# Reading a nanobody interface on a DUF7793 protein

The surface this nanobody covers is largely helical, with small and hydrophobic side chains among charged and polar ones, and extends onto a strand near the N terminus. It belongs to a DUF7793 domain-containing protein from Crocinitomicaceae. Nothing here was measured at the bench: structures and binding outcomes alike are computed.

Target sequence: MNDLVELKKASVEKQDPDVLITRYRDGVSISEADAKEIDGAHLTMSQGNDMFIIVDLTFGDAQISSEAEEYFVYKGKMIPYIKGIAIISKHKSSFFAKLFGRSTKTLYPTKEFITFEEAQDWFKKLR

Starting nanobody: QVQLQESGGGLVQPGGSLRLSCAASGDNIVLVDVGWYRQAPGHQRELVAVKLINGATDYTESVKGRFTISRDNARKMVYLQMNSLKPEDTAVYYCNAEIYEIPNNEVSTGNYWGQGTQVTVSS

Numbering runs sequentially along each chain, without an antibody scheme. Every replacement is in the binder, and each variant is built on and compared with the best design so far, called the incumbent.

## CDR3 against the helix and strand

What does p.Ile102Leu do to the starting design?

It is predicted to bind worse. Leucine still rests against target Val5, Ala41 and Thr44, but the binder's framework Asn73 loses its hydrogen bond to target Tyr81. Moving the side chain's branch point may shift how the nanobody sits, though the local contacts do not explain the loss.

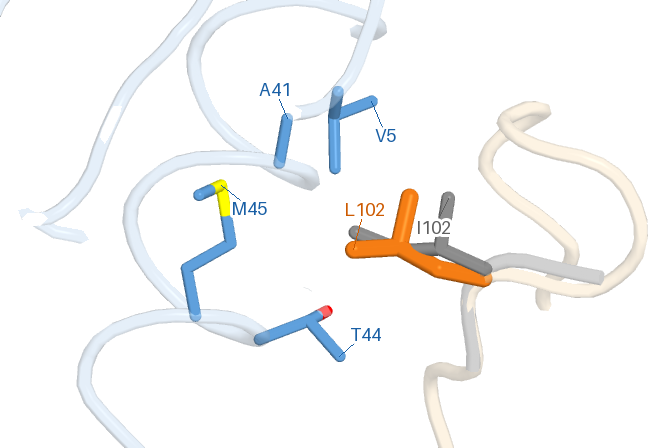
Position 102 in p.Ile102Leu, with the old side chain gray, the new one orange, and target Val5, Ala41, Thr44 and Met45 blue. Dashes in these pictures mark polar contacts in a single prediction; the description keeps to bonds found in a majority of the models.

How does p.Asn105His fare?

This variant comes out far behind in the prediction. Binder Asn105 lies against target Glu6 and hydrogen-bonds to its backbone; with histidine, the nanobody cannot be placed reliably. The bulkier ring probably cannot reproduce the amide's bonding geometry at this strand.

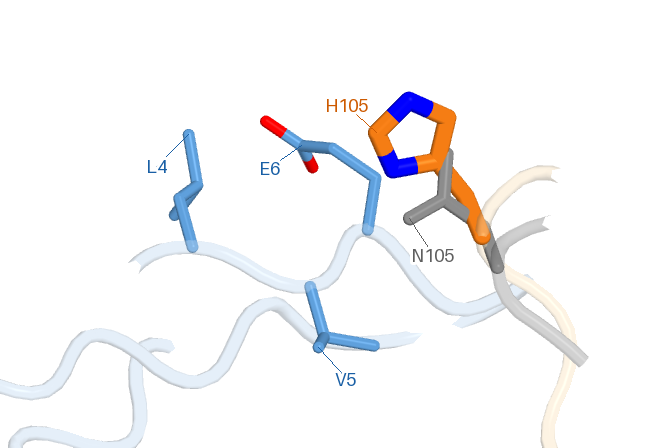
The p.Asn105His replacement beside target Leu4, Val5 and Glu6.

What follows from p.Ile102Pro?

A much weaker binder is expected. Isoleucine's contacts with target Val5, Ala41 and Thr44 give way to an uncertain binding arrangement. Proline has less reach and restricts the backbone, either of which could disturb CDR3.

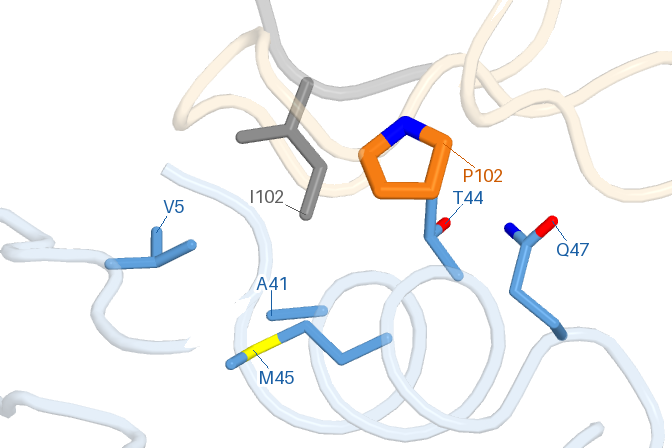
The p.Ile102Pro variant overlaid on the earlier pose, near target Val5, Ala41 and Thr44.

Does p.Tyr100Lys help or hurt?

It is expected to hurt badly. Binder Tyr100 covers target Gly40 and Leu43, whereas the lysine variant has no dependable placement. Glycine leaves room on a helix for a broad ring, and a flexible, charged chain is probably a poor substitute.

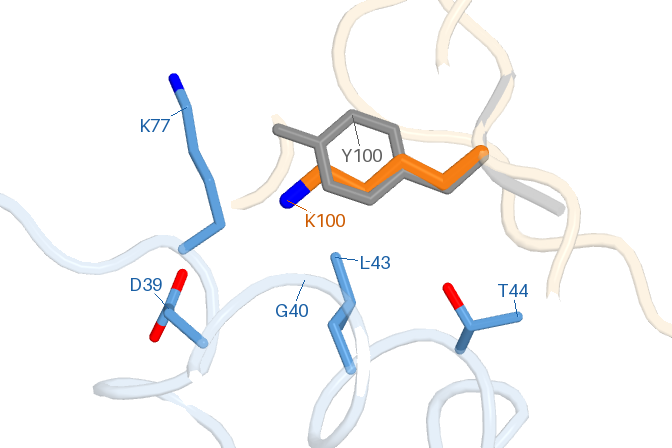
The p.Tyr100Lys variant overlaid on the earlier pose, near target Gly40, Leu43 and Lys77.

## Around target Leu43 and Pro80

What happens with p.Val30Ser/p.Ile53Asp?

The pair is predicted to impair binding severely. Binder Val30 in CDR1 touches target Leu43, Thr44 and Gln47, while Ile53 in CDR2 meets target Leu43, Lys77 and Tyr81. With both replaced, no trustworthy complex emerges. Polar groups may suit this partly hydrophobic patch poorly, but neither replacement can be blamed alone.

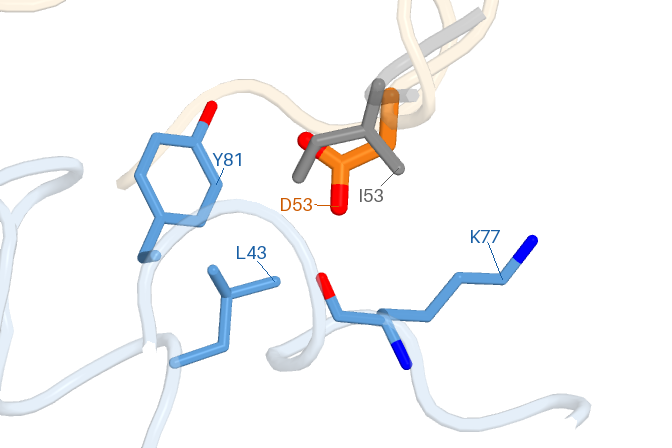
The p.Ile53Asp replacement overlaid on the earlier pose, with target Leu43, Lys77 and Tyr81.

How does p.Tyr100Asn compare with the incumbent?

It comes out behind in the prediction. Where tyrosine lies against target Gly40 and Leu43, asparagine only grazes them and Thr44. Together with the lysine result, this suggests that the ring's broad surface matters.

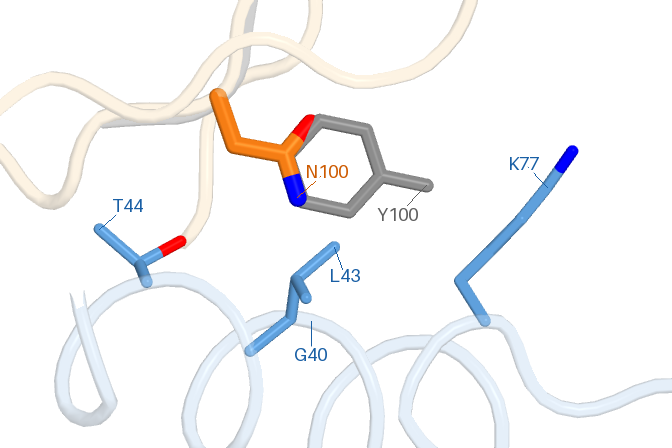
The p.Tyr100Asn replacement facing target Gly40, Leu43, Thr44 and Lys77.

What is the effect of p.Ile29Ser/p.Val32Tyr?

Predicted binding is much worse. Binder Ser29 keeps the backbone hydrogen bond to target Gln47, and Tyr32 adds target Leu43 to valine's contact with Lys77. However, binder Ile53 loses both those partners, and the bond from binder Asn73 to target Tyr81 disappears. The ring may crowd out its neighbour, although the two replacements are not separated.

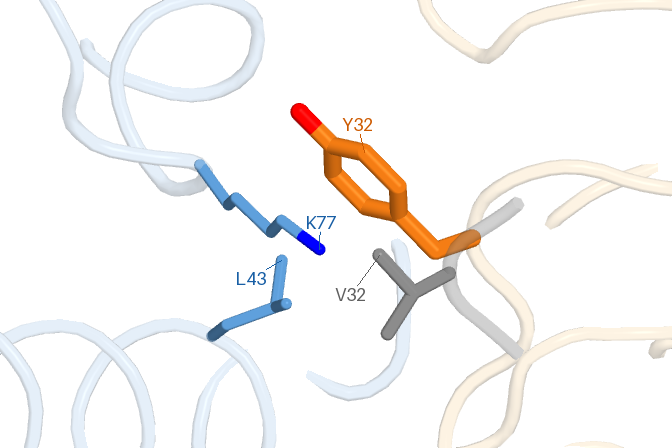
The p.Val32Tyr replacement with target Leu43 and Lys77.

And p.Asn54Asp, in CDR2?

This is expected to be a far weaker binder. Asparagine only brushes target Pro80, yet aspartate leaves the nanobody's placement unresolved. So light a contact does not explain the result; the added negative charge may be responsible. The starting design remains the incumbent.

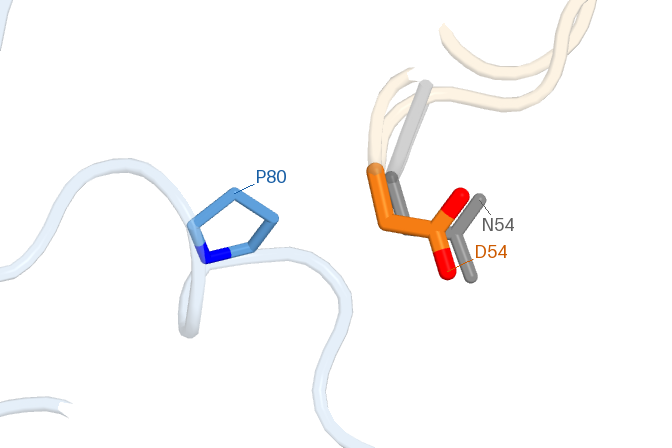
The p.Asn54Asp replacement near target Pro80.

## The helical face and its margins

What comes of p.Glu106Arg in CDR3?

The variant is predicted to bind better and becomes the incumbent. Binder Glu106 hardly meets target Glu37, which has the same charge. Arginine lies against it and forms a salt bridge, while binder Val107 gains a backbone hydrogen bond to the same glutamate. Turning repulsion into attraction is the likely reason.

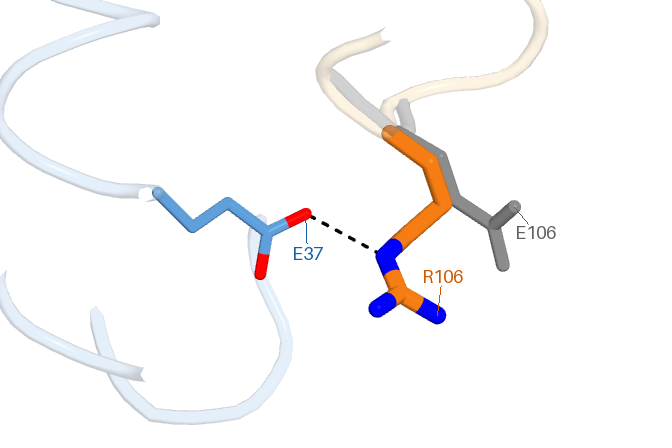
The p.Glu106Arg replacement beside target Glu37.

With Arg106 in place, how does p.Val30Ala/p.Pro103Arg fare?

It comes out far ahead in the prediction, and both replacements are carried forward. Binder Ala30 keeps valine's contacts with target Leu43 and Thr44 but gives up Gln47. Position 103 has no lasting target contact as either proline or arginine. Elsewhere, binder Tyr100 now reaches target Lys77. A smaller residue 30 might let the nanobody settle differently, or removing proline might relax CDR3; the credit cannot be divided.

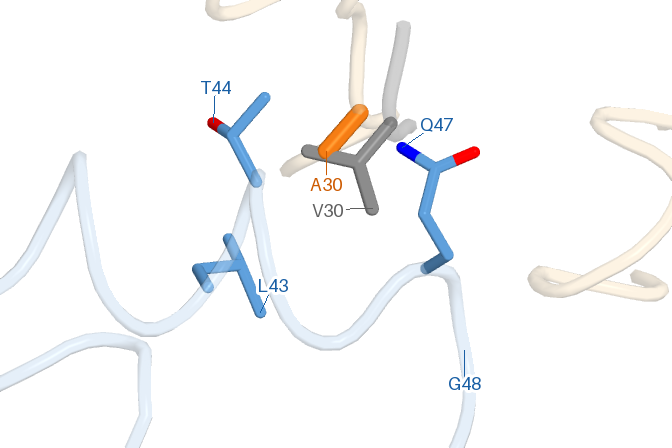
The p.Val30Ala replacement among target Leu43, Thr44, Gln47 and Gly48.

What does p.Ile102Leu/p.Asn105Ser do to this incumbent?

The combination is predicted to impair binding. Leucine keeps target Val5 and Thr44 but trades Ala41 for Met45. Serine loses asparagine's hydrogen bond to target Glu6 and only skims the surface. In CDR1, Asn28 leaves target Met1, and Ile29 loses its backbone bond to target Gln47. Either replacement could contribute.

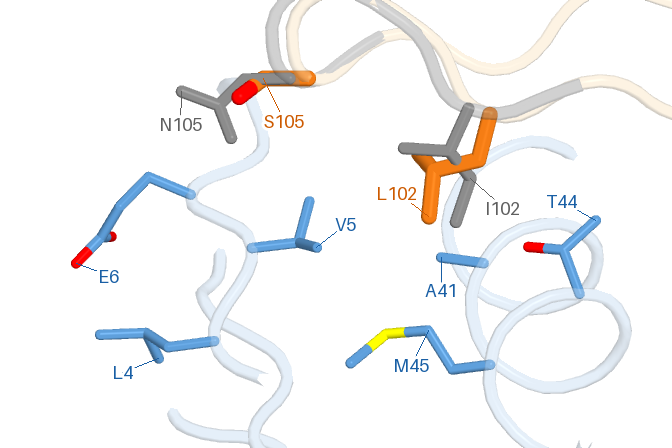
The p.Ile102Leu/p.Asn105Ser pair with target Val5, Glu6, Ala41, Thr44 and Met45.

Where does p.Ala30Val/p.Ile102Val land?

It falls far behind in the prediction. Binder Val30 regains target Gln47, but the shorter Val102 loses target Ala41 while keeping Val5 and Thr44. Binder Asn73 also loses its bond to target Tyr81. Extra bulk at 30, missing bulk at 102, or both may be responsible.

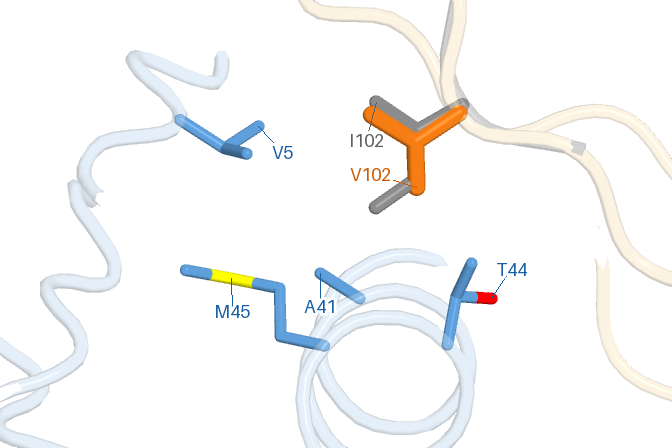
The p.Ile102Val replacement with target Val5, Ala41, Thr44 and Met45.

## The CDR2 edge and the CDR3 loop

How does binding respond to p.Asn54Ser?

It is predicted to stay about the same, so the incumbent stands. Serine, like asparagine, makes only glancing contact with target Pro80. Tolerance of this neutral residue supports the inference that charge is aspartate's problem.

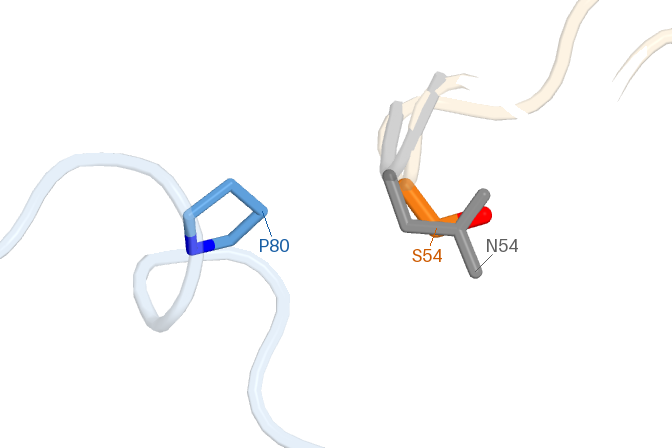
The p.Asn54Ser replacement near target Pro80.

What about p.Tyr100Asp?

This replacement is expected to hurt greatly. The incumbent's tyrosine spans target Gly40, Leu43 and Lys77, and aspartate yields no reliable complex. Any attraction to the target lysine apparently cannot make up for losing the ring.

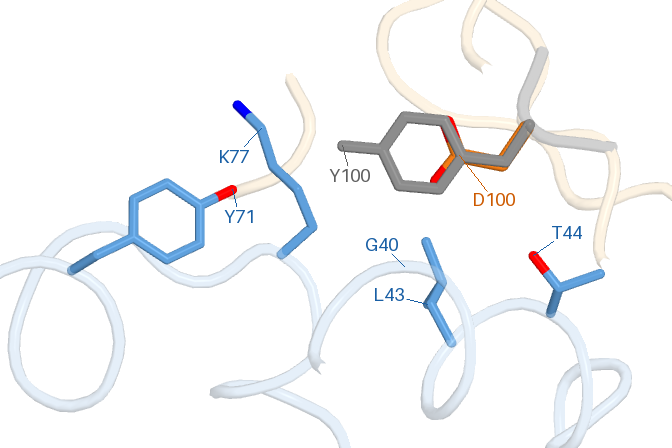
The p.Tyr100Asp variant overlaid on the earlier pose, near target Gly40, Leu43 and Lys77.

What does p.Glu101Arg bring?

The variant comes out roughly level in the prediction and is not kept. Neither side chain holds a consistent contact with the target. Unlike the charge reversal at binder position 106, this one seems to have no partner.

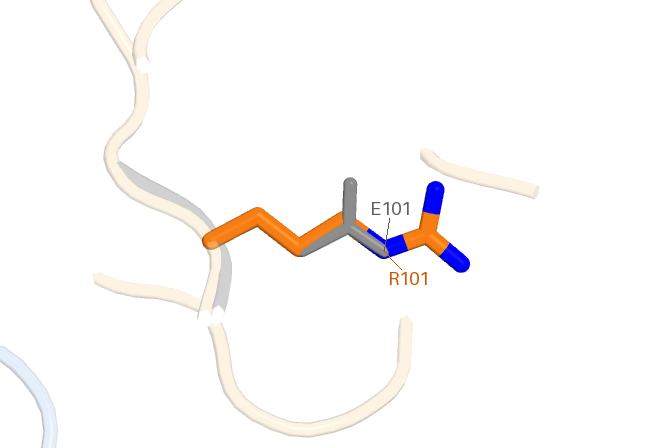
The p.Glu101Arg replacement, with no target residue close enough to draw.

How does p.Arg106Pro turn out?

It is predicted to bind far worse. Arginine pairs with target Glu37, whereas the proline variant cannot be positioned with confidence. Proline removes the positive charge and may also distort the loop.

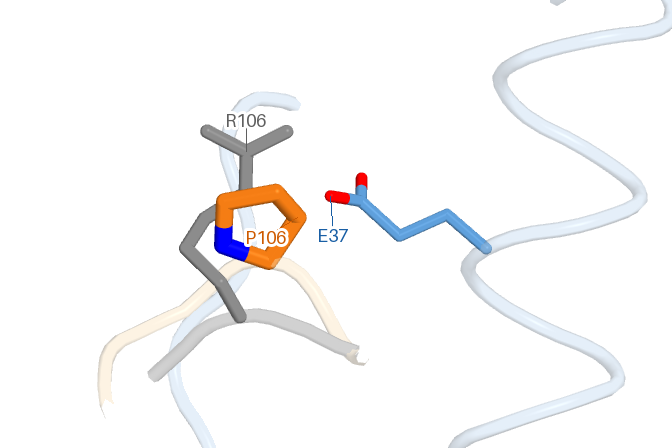
The p.Arg106Pro replacement beside target Glu37.

What is the result of p.Asn105Ile?

A far weaker binder is expected, and the incumbent stays. Isoleucine still touches target Glu6, but its side chain cannot make asparagine's hydrogen bond to the backbone. Contact alone appears insufficient here.

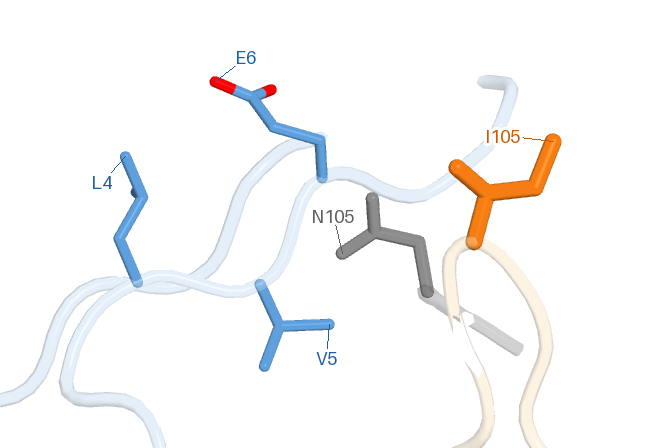
The p.Asn105Ile replacement beside target Leu4, Val5 and Glu6.

## The whole interface

The best design carries p.Val30Ala/p.Pro103Arg/p.Glu106Arg and is predicted to bind far better than the start, with a confidently modelled interface.

Final nanobody: QVQLQESGGGLVQPGGSLRLSCAASGDNIALVDVGWYRQAPGHQRELVAVKLINGATDYTESVKGRFTISRDNARKMVYLQMNSLKPEDTAVYYCNAEIYEIRNNRVSTGNYWGQGTQVTVSS

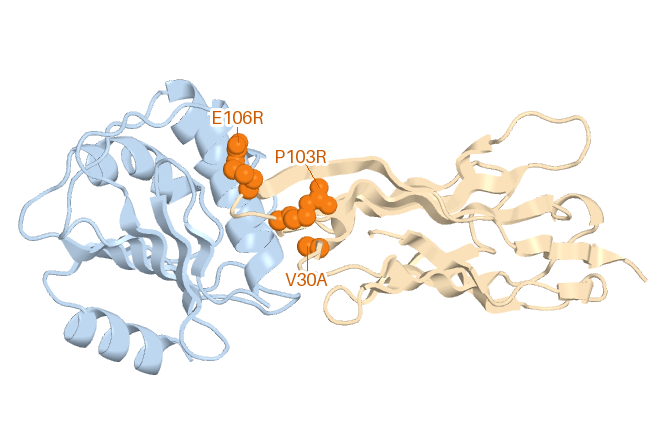
The final complex, with the target pale blue, the binder pale orange, and the side chains from p.Val30Ala/p.Pro103Arg/p.Glu106Arg as orange spheres.

The predictions favor a CDR3 with an aromatic ring at 100 over target Gly40, Leu43 and Lys77, and isoleucine at 102 against target Val5, Ala41 and Thr44. They favor asparagine at 105 for the backbone of target Glu6, and arginine at 106 for the charge of target Glu37, which binder Val107 also engages.

In the other loops, they favor compact Ala30 and Val32 alongside hydrophobic Ile53, although that evidence comes from paired replacements, and Ala30 shares its gain with Arg103. The binder's Ile29 backbone and framework Lys76 bond to target Gln47, and framework Asn73 bonds to target Tyr81.

Serine at binder position 54 and arginine at 101 appear tolerated. The predictions argue against proline at 102 or 106, aspartate at 54, reshaping Ile102, trading the ring at 100 for a small polar or charged side chain, and giving up the hydrogen bond at 105.